The target is a PPOX class F420-dependent oxidoreductase from Actinomycetota. Its site is a patch of loop, strand and helix, approached here by an antibody Fv.

Target sequence: MDIDALARAKYLSLTTFKRDGSAVATPVWLVREDDALLVITHGSSAKVRRIRNDPHVLLAPCDARGRMKGEQIAGLAVLQDPVETERITALIRKRYGLLGWMLTRRGSDDRTGIRISVG

Starting design: VH: EVQLVQSGAEVKKPGASVKVSCKASGYTFTGGFMHWVRQAPGQGLEWIGYINPLIGFATYRRKFQGRVTMTADTSTSTVYMELSSLRSEDTAVYYCARPLKGSTTFAYWGQGTLVTVSS VL: DVQVTQSPSSLSASVGDRVTITCRSSQSLYESDGKNYLSWYLHKPGKAPQLLIYEASNRLSGVPDRFSGSGSGTDFTLTISSLQPEDFATYYCQQSYRGPYTFGQGTKVEIK

In silico complex, binder last:
Amino acid sequence: MDIDALARAKYLSLTTFKRDGSAVATPVWLVREDDALLVITHGSSAKVRRIRNDPHVLLAPCDARGRMKGEQIAGLAVLQDPVETERITALIRKRYGLLGWMLTRRGSDDRTGIRISVG
Amino acid sequence: EVQLVQSGAEVKKPGASVKVSCKASGYTFTGGFMHWVRQAPGQGLEWIGYINPLIGFATYRRKFQGRVTMTADTSTSTVYMELSSLRSEDTAVYYCARPLKGSTTFAYWGQGTLVTVSS
Amino acid sequence: DVQVTQSPSSLSASVGDRVTITCRSSQSLYESDGKNYLSWYLHKPGKAPQLLIYEASNRLSGVPDRFSGSGSGTDFTLTISSLQPEDFATYYCQQSYRGPYTFGQGTKVEIK
Repeated sequence: MDIDALARAKYLSLTTFKRDGSAVATPVWLVREDDALLVITHGSSAKVRRIRNDPHVLLAPCDARGRMKGEQIAGLAVLQDPVETERITALIRKRYGLLGWMLTRRGSDDRTGIRISVG
Repeated sequence: EVQLVQSGAEVKKPGASVKVSCKASGYTFTGGFMHWVRQAPGQGLEWIGYINPLIGFATYRRKFQGRVTMTADTSTSTVYMELSSLRSEDTAVYYCARPLKGSTTFAYWGQGTLVTVSS
Repeated sequence: DVQVTQSPSSLSASVGDRVTITCRSSQSLYESDGKNYLSWYLHKPGKAPQLLIYEASNRLSGVPDRFSGSGSGTDFTLTISSLQPEDFATYYCQQSYRGPYTFGQGTKVEIK
């Protein structure tokens, strides 16, 4: 499984780790940029706190409910500042159309971009 | 019941390496981080780092980077901590410790392994 | 790095005394999940450390109710309401807010 295969998926299963080391997998939208995957999420979400504490993640393609469609691979997640978060939001909206626009609606400033390097 | 059983005491010469084992039972081995903490004679507790046994990645305190390696063997539910280029100040009791579920607080400790570094 | 500093470094007390140990952090240990990531341990020579209090104020199951933790943000306190003979030990606070997860220097509680 490489970044090309992950980038083609409609949904990415993003596994983050709680402080005790237990795993939590959530489905997220993604867009590829160069050799990275870009993700948007709520900034107050538990996954943002988990990445802040330990940036190592697992990645797999999945369906909308998070059921994995392949083997997991390791990644490193970096939380993005507000300027990059807005840029990533625009890329997500472009890829996912109306649904992307609805889920990133104006007036929700509680967003955080995540840049994930694979391997 | 969670149990952490460590390998026995070691006597080493300066410049050698030591590898301490910590065998875990009573929980899902890959479901939590394993930490290492040491206490030198007359000193307080010192955190060394942790390993995520699910993905095999470890995080080390900066002073130990380059000299410490943590590994995990899921088939035996055992983590290892190897410390190289030993010095007399590395003489200490080394503990493995596991977080309480939902926390980074160490509820479960191995019995300790005394490592003595002397000529 | 987040540092925690205990006070006092040692104290002498008699059985039955009320003992108070403080722990001060170089930065707030309060996370957006509403928790303070500060814990207290008891440590006796030749034994592994024993967790007493986690998340500032939660007593671990099986820990006597004479032990209590309080505080928030940067200032935390461990209180032993009536010291018992088995409580003569060294006590450590530890922050687990951000790695590296640092311990205080310890407080040795000795019999008077």

Numbering is sequential along each chain. The target presents Arg19, Asp20 and Asp54 on loops, Phe17, His56 and Leu58 on strands, and Arg49, Arg52 and Asn53 on a helix. All structures and binding outcomes here are computer predictions, not measurements.

## Round 1

Asparagine goes in place of heavy-chain Thr104, which rests against target Arg19, and arginine in place of light-chain Tyr97, whose backbone hydrogen-bonds to Arg19. Per the model, the pair probably impairs recognition severely. No reliable pose emerges, and neither edit can be blamed individually.

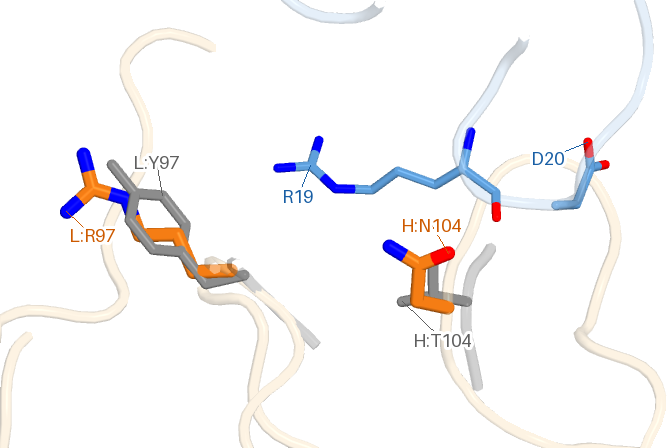
Heavy-chain Asn104 and light-chain Arg97 are overlaid on the earlier pose near target Arg19 and Asp20, with old side chains gray, new ones orange and target residues blue. Dashes in these pictures mark polar contacts in a single prediction; the text follows the consensus of the predictions, so the two can differ.

## Round 2

Proline goes in place of heavy-chain Phe33, a CDR-H1 residue that contacts target Phe17, Arg19, Asp20, Gly21 and Asp54 and shares a backbone hydrogen bond with Asp20. Relative to the start, this makes a far poorer predicted binder. Its pose is uncertain, but proline lacks both an aromatic ring and a backbone NH, so packing and hydrogen bonding may both suffer.

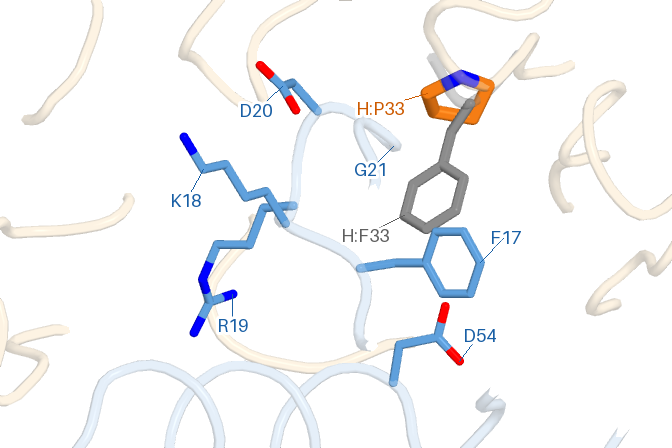
Proline replaces heavy-chain Phe33 near target Phe17, Arg19, Asp20 and Asp54.

## Round 3

Tyrosine goes in place of heavy-chain Phe33, and glutamate in place of light-chain Arg98, which lies near target Arg19, touches Arg52 and hydrogen-bonds to Asn53. With both in place, computed binding is about the same, and the starting design stays.

Tyr33 hydrogen-bonds to target Asp54 but leaves Phe17, while Glu98 finds no lasting partner. Heavy-chain Gly31 and Tyr50 lose their hydrogen bonds, and light-chain Asp33 leaves target Arg49. The new bond and reduced charge repulsion may offset these losses.

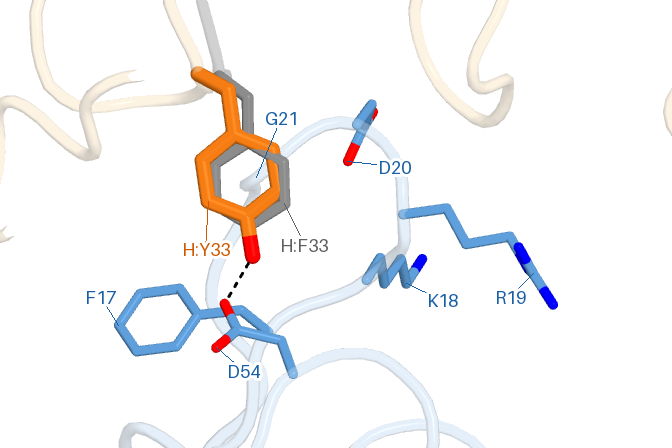
Tyrosine replaces heavy-chain Phe33 near target Phe17, Asp20 and Asp54.

## Round 4

Phenylalanine goes in place of heavy-chain Gly32, which only grazes target Asp20, Gly21 and Ser22. The prediction is better, and this becomes the best design so far. The new ring lies against target Asp20, probably filling space that glycine leaves empty.

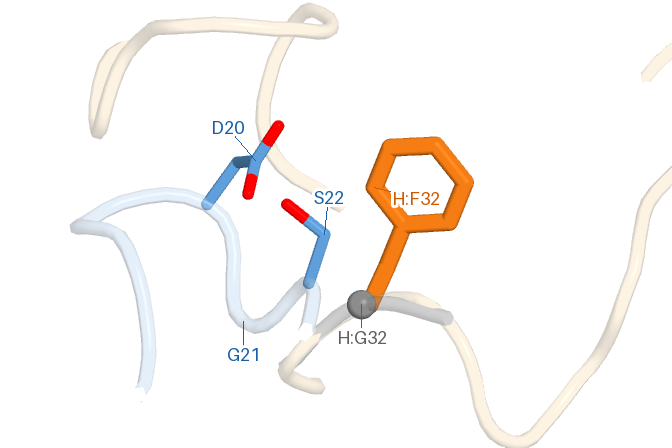
Phenylalanine replaces heavy-chain Gly32 beside target Asp20, Gly21 and Ser22.

## Round 5

Lysine goes in place of light-chain Gly99, a CDR-L3 residue with no regular target contact. In the model, this variant seems to bind more strongly than the best design so far, and the edit is kept. Lys99 hydrogen-bonds to the backbone of target Asn53, while light-chain Arg98 leaves target Arg52. Lysine's length probably brings a donor within reach of a backbone carbonyl.

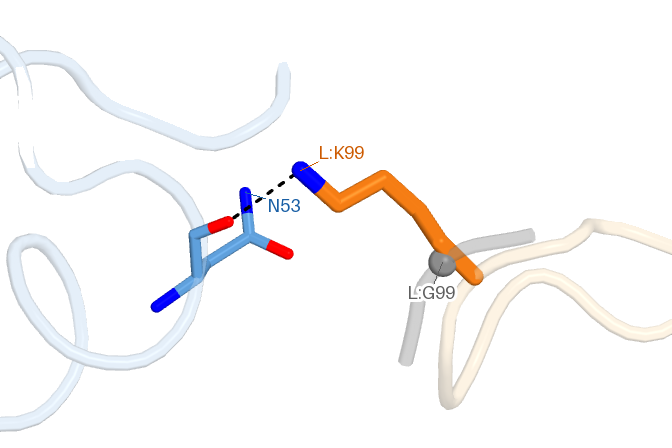
Lysine replaces light-chain Gly99 near target Asn53.

## Round 6

Glutamine goes in place of heavy-chain Phe32, which covers target Asp20, and tyrosine in place of light-chain Asp33, which touches target Arg49. The pair seems to hurt predicted binding greatly.

The pose shifts, with Gln32 only brushing the target and Tyr33 holding no contact. Light-chain Glu31 loses target Arg19 and Arg49, and heavy-chain Ile55 loses target His56. Removing the ring and removing the acid may each contribute.

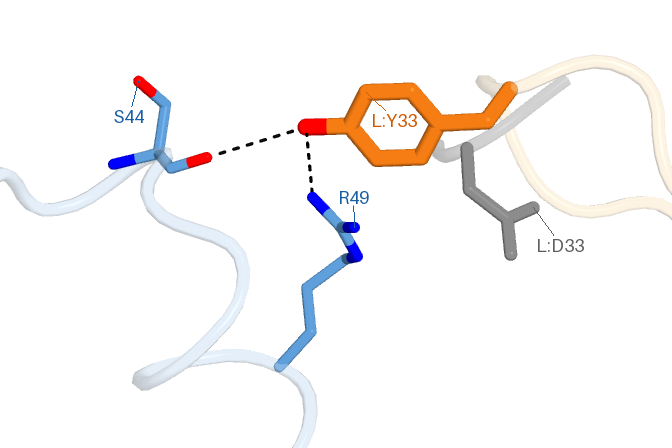
Tyrosine replaces light-chain Asp33 near target Ser44 and Arg49.

## Round 7

The heavy chain takes tyrosine in place of Phe32 and aspartate in place of Pro99 in CDR-H3; both old residues touch target Asp20. Per the model, recognition is probably much impaired. The pose is unresolved, but an acid beside target Asp20 could be repelled, and losing proline could loosen the binder's loop.

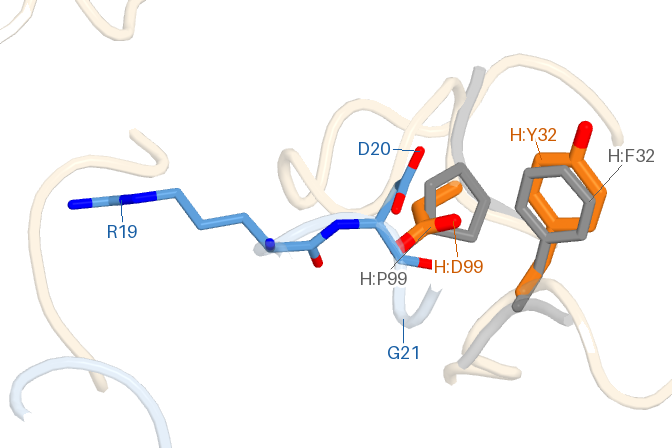
Heavy-chain Tyr32 and Asp99 are overlaid on the earlier pose near target Arg19, Asp20 and Gly21.

## Round 8

The light chain takes aspartate in place of Ser32, now only skimming target Arg49, and leucine in place of Lys99, the partner of target Asn53. Relative to the best design so far, this makes a poorer predicted binder.

Light-chain Asp32 and Glu31 gain salt bridges to target Arg49 and Arg52, respectively. However, Leu99 cannot make lysine's hydrogen bond, and heavy-chain Ile55 leaves target His56. These losses may outweigh the new charge pairs.

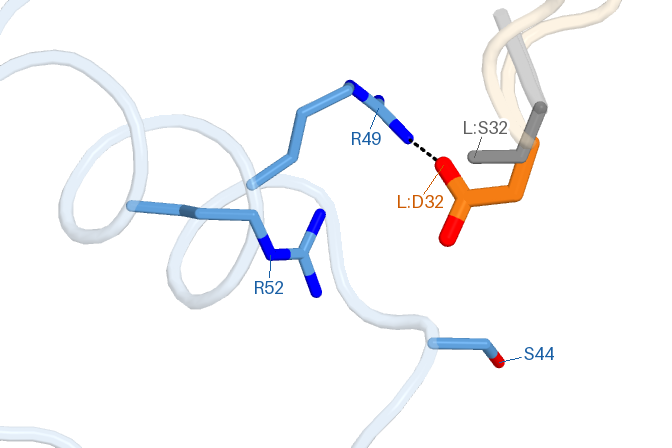
Aspartate replaces light-chain Ser32 near target Ser44, Arg49 and Arg52.

## Round 9

Tyrosine goes in place of heavy-chain Phe57, a CDR-H2 residue lying against target His56. With it in place, expected binding is about the same, and phenylalanine stays. Tyr57 keeps that contact, and its hydroxyl apparently adds little.

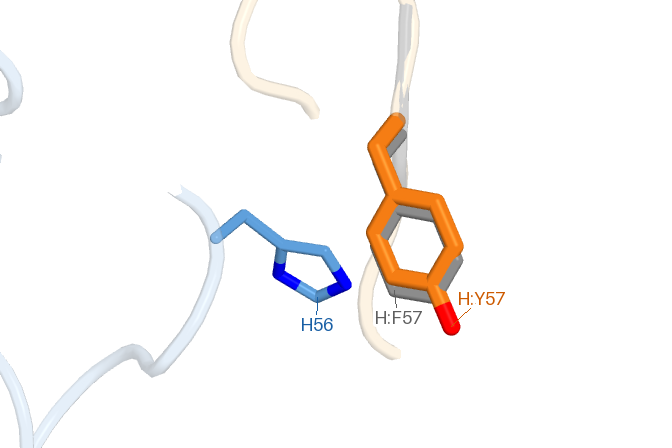
Tyrosine replaces heavy-chain Phe57 beside target His56.

## Round 10

Tyrosine goes in place of heavy-chain Phe32, against target Asp20, this time alone. The prediction is equivalent to the best design so far, which keeps phenylalanine. Either ring covers Asp20, pointing to heavy-chain Asp99 as the likely cause of the drop in round 7.

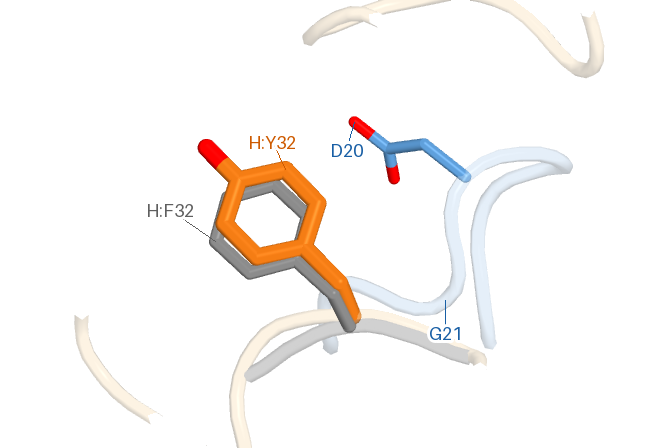
Tyrosine replaces heavy-chain Phe32 beside target Asp20 and Gly21.

## Round 11

Serine goes in place of light-chain Asp33, a CDR-L1 neighbor of target Arg49. The modelled variant seems to bind less strongly than the best design so far. Ser33 holds no lasting contact, plausibly because a shorter, neutral side chain suits the positive arginine less well.

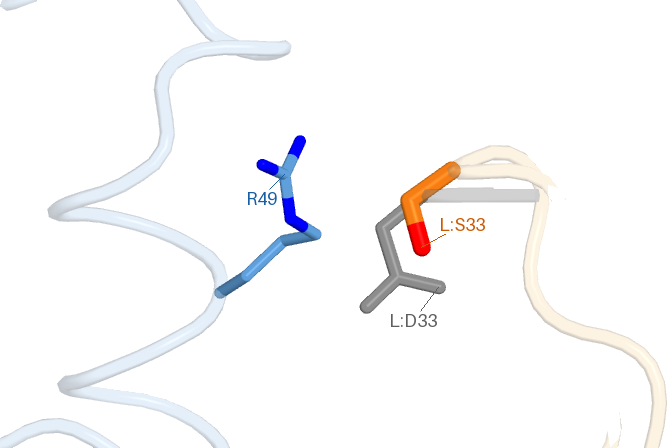
Serine replaces light-chain Asp33 near target Arg49.

## Round 12

The heavy chain takes valine in place of Asn52, which touches target Phe17, and lysine in place of Pro99, which touches target Asp20. The pair seems to hurt computed binding badly. There is no dependable pose to explain why, but offering Asp20 an opposite charge is evidently not enough here.

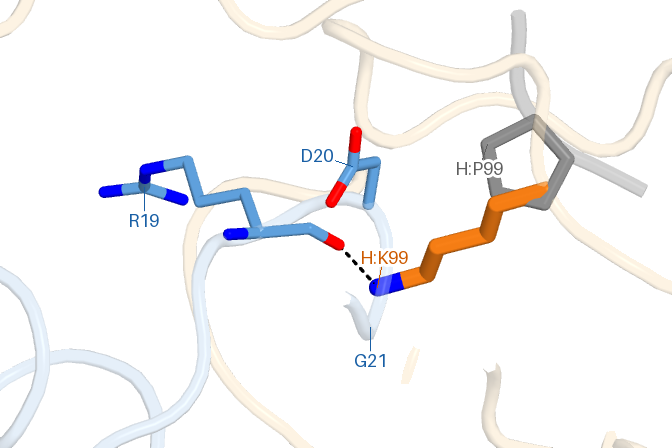
Lysine replaces heavy-chain Pro99 near target Arg19, Asp20 and Gly21.

## Round 13

The heavy chain takes isoleucine in place of Phe57, against target His56, and serine in place of Thr104, against target Arg19. Per the model, the pair probably enhances recognition, and both edits are carried forward. Each smaller residue keeps its predecessor's partner, so the contacts neither explain the gain nor show which edit supplies it.

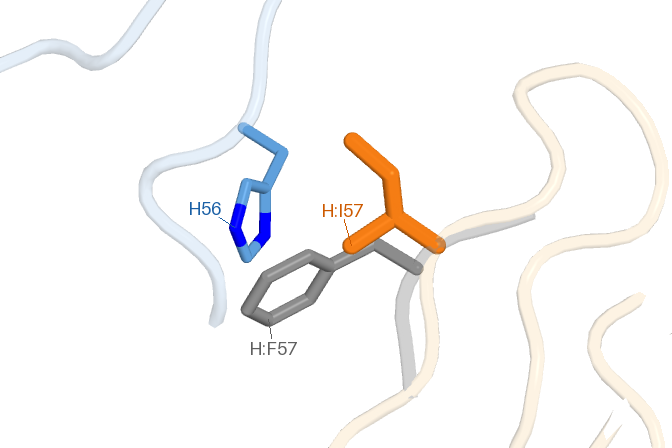
Isoleucine replaces heavy-chain Phe57 beside target His56.

## Round 14

Serine goes in place of heavy-chain Thr30, which has no persistent target contact. This makes an equivalent predicted binder, and threonine stays. Ser30 also stands clear of the target, so the missing methyl group probably matters little.

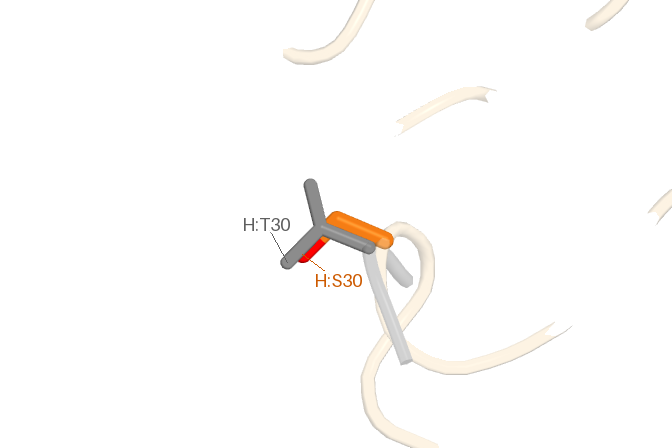
Serine replaces heavy-chain Thr30, with no target residue near enough to draw.

## Round 15

Asparagine goes in place of heavy-chain Ser103, which brushes target Arg19 and Asp20, and aspartate in place of light-chain Tyr37, which leans on Arg19. With both in place, predicted binding is about the same as for the best design so far, and neither is kept.

Asn103 remains peripheral. Asp37 forms a salt bridge with target Arg19 as light-chain Glu31 loses its own, suggesting an exchange of partners without net gain. Heavy-chain Ser104 trades packing for a hydrogen bond to that arginine's backbone, and light-chain Asp33 leaves target Arg49.

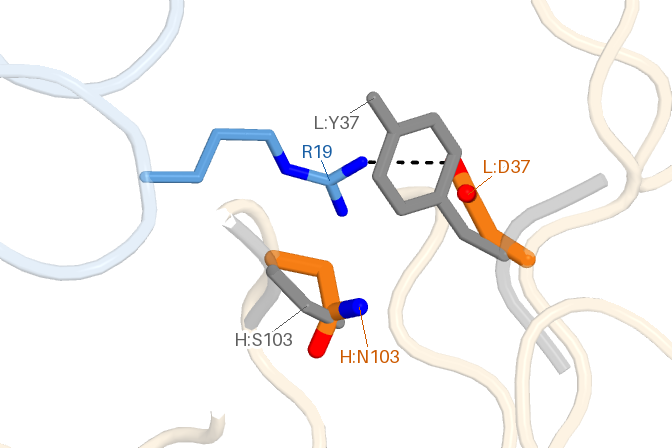
Asparagine replaces heavy-chain Ser103 and aspartate replaces light-chain Tyr37 near target Arg19.

## Round 16

Arginine goes in place of heavy-chain Pro99, which rests on target Asp20. The prediction is worse than for the best design so far. Arg99 still touches Asp20 and hydrogen-bonds to the backbone of target Arg19, and light-chain Tyr37 also gains a bond to Arg19. Repulsion between the neighboring arginines, or the loss of proline's rigidity, may cost more than these bonds return.

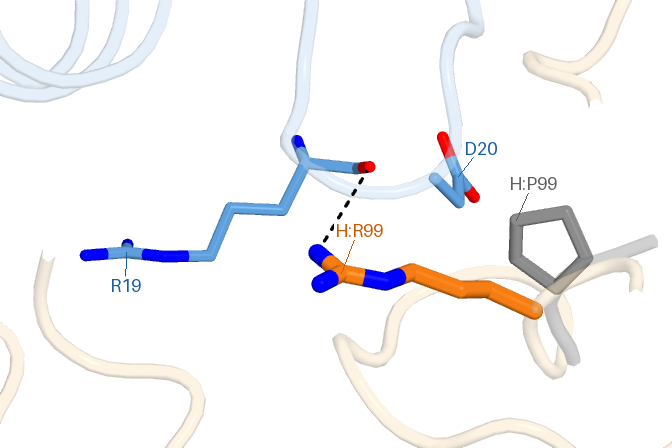
Arginine replaces heavy-chain Pro99 near target Arg19 and Asp20.

## What the target wants

The best design overall comes from round 13 and is predicted to bind far better than the start. It carries heavy-chain Phe32, Ile57 and Ser104 and light-chain Lys99.

Final design: VH: EVQLVQSGAEVKKPGASVKVSCKASGYTFTGFFMHWVRQAPGQGLEWIGYINPLIGIATYRRKFQGRVTMTADTSTSTVYMELSSLRSEDTAVYYCARPLKGSSTFAYWGQGTLVTVSS VL: DVQVTQSPSSLSASVGDRVTITCRSSQSLYESDGKNYLSWYLHKPGKAPQLLIYEASNRLSGVPDRFSGSGSGTDFTLTISSLQPEDFATYYCQQSYRKPYTFGQGTKVEIK

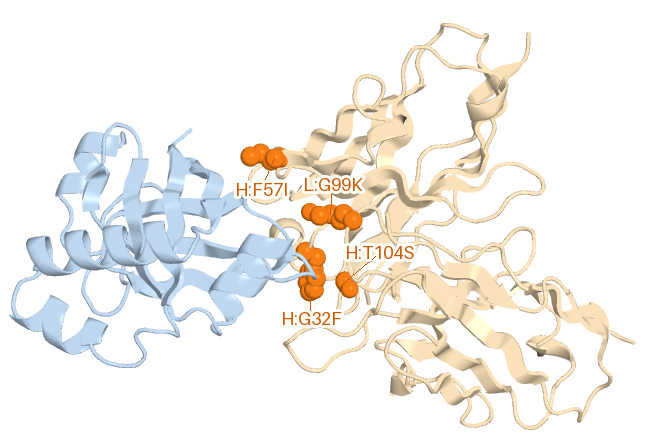
The final complex shows the target in pale blue, the binder in pale orange and the side chains that differ from the start as orange spheres.

The predictions favor enclosing target Arg19 and Asp20 with close packing and backbone hydrogen bonds. On the heavy chain, that means aromatic rings at 32 and 33 and proline at 99. Heavy-chain Asn52, Leu54 and Ile55 cover target Phe17, while isoleucine at 57 and serine at 104 are favored as a pair.

On the light chain, the predictions favor an acid within reach of target Arg19, aspartate at 33 beside target Arg49, and lysine at 99 to reach the backbone of target Asn53.

They disfavor proline at heavy-chain 33 and every variant tried with a charge at heavy-chain 99. An added salt bridge or hydrogen bond does not ensure better predicted binding, so each should be weighed against what it displaces.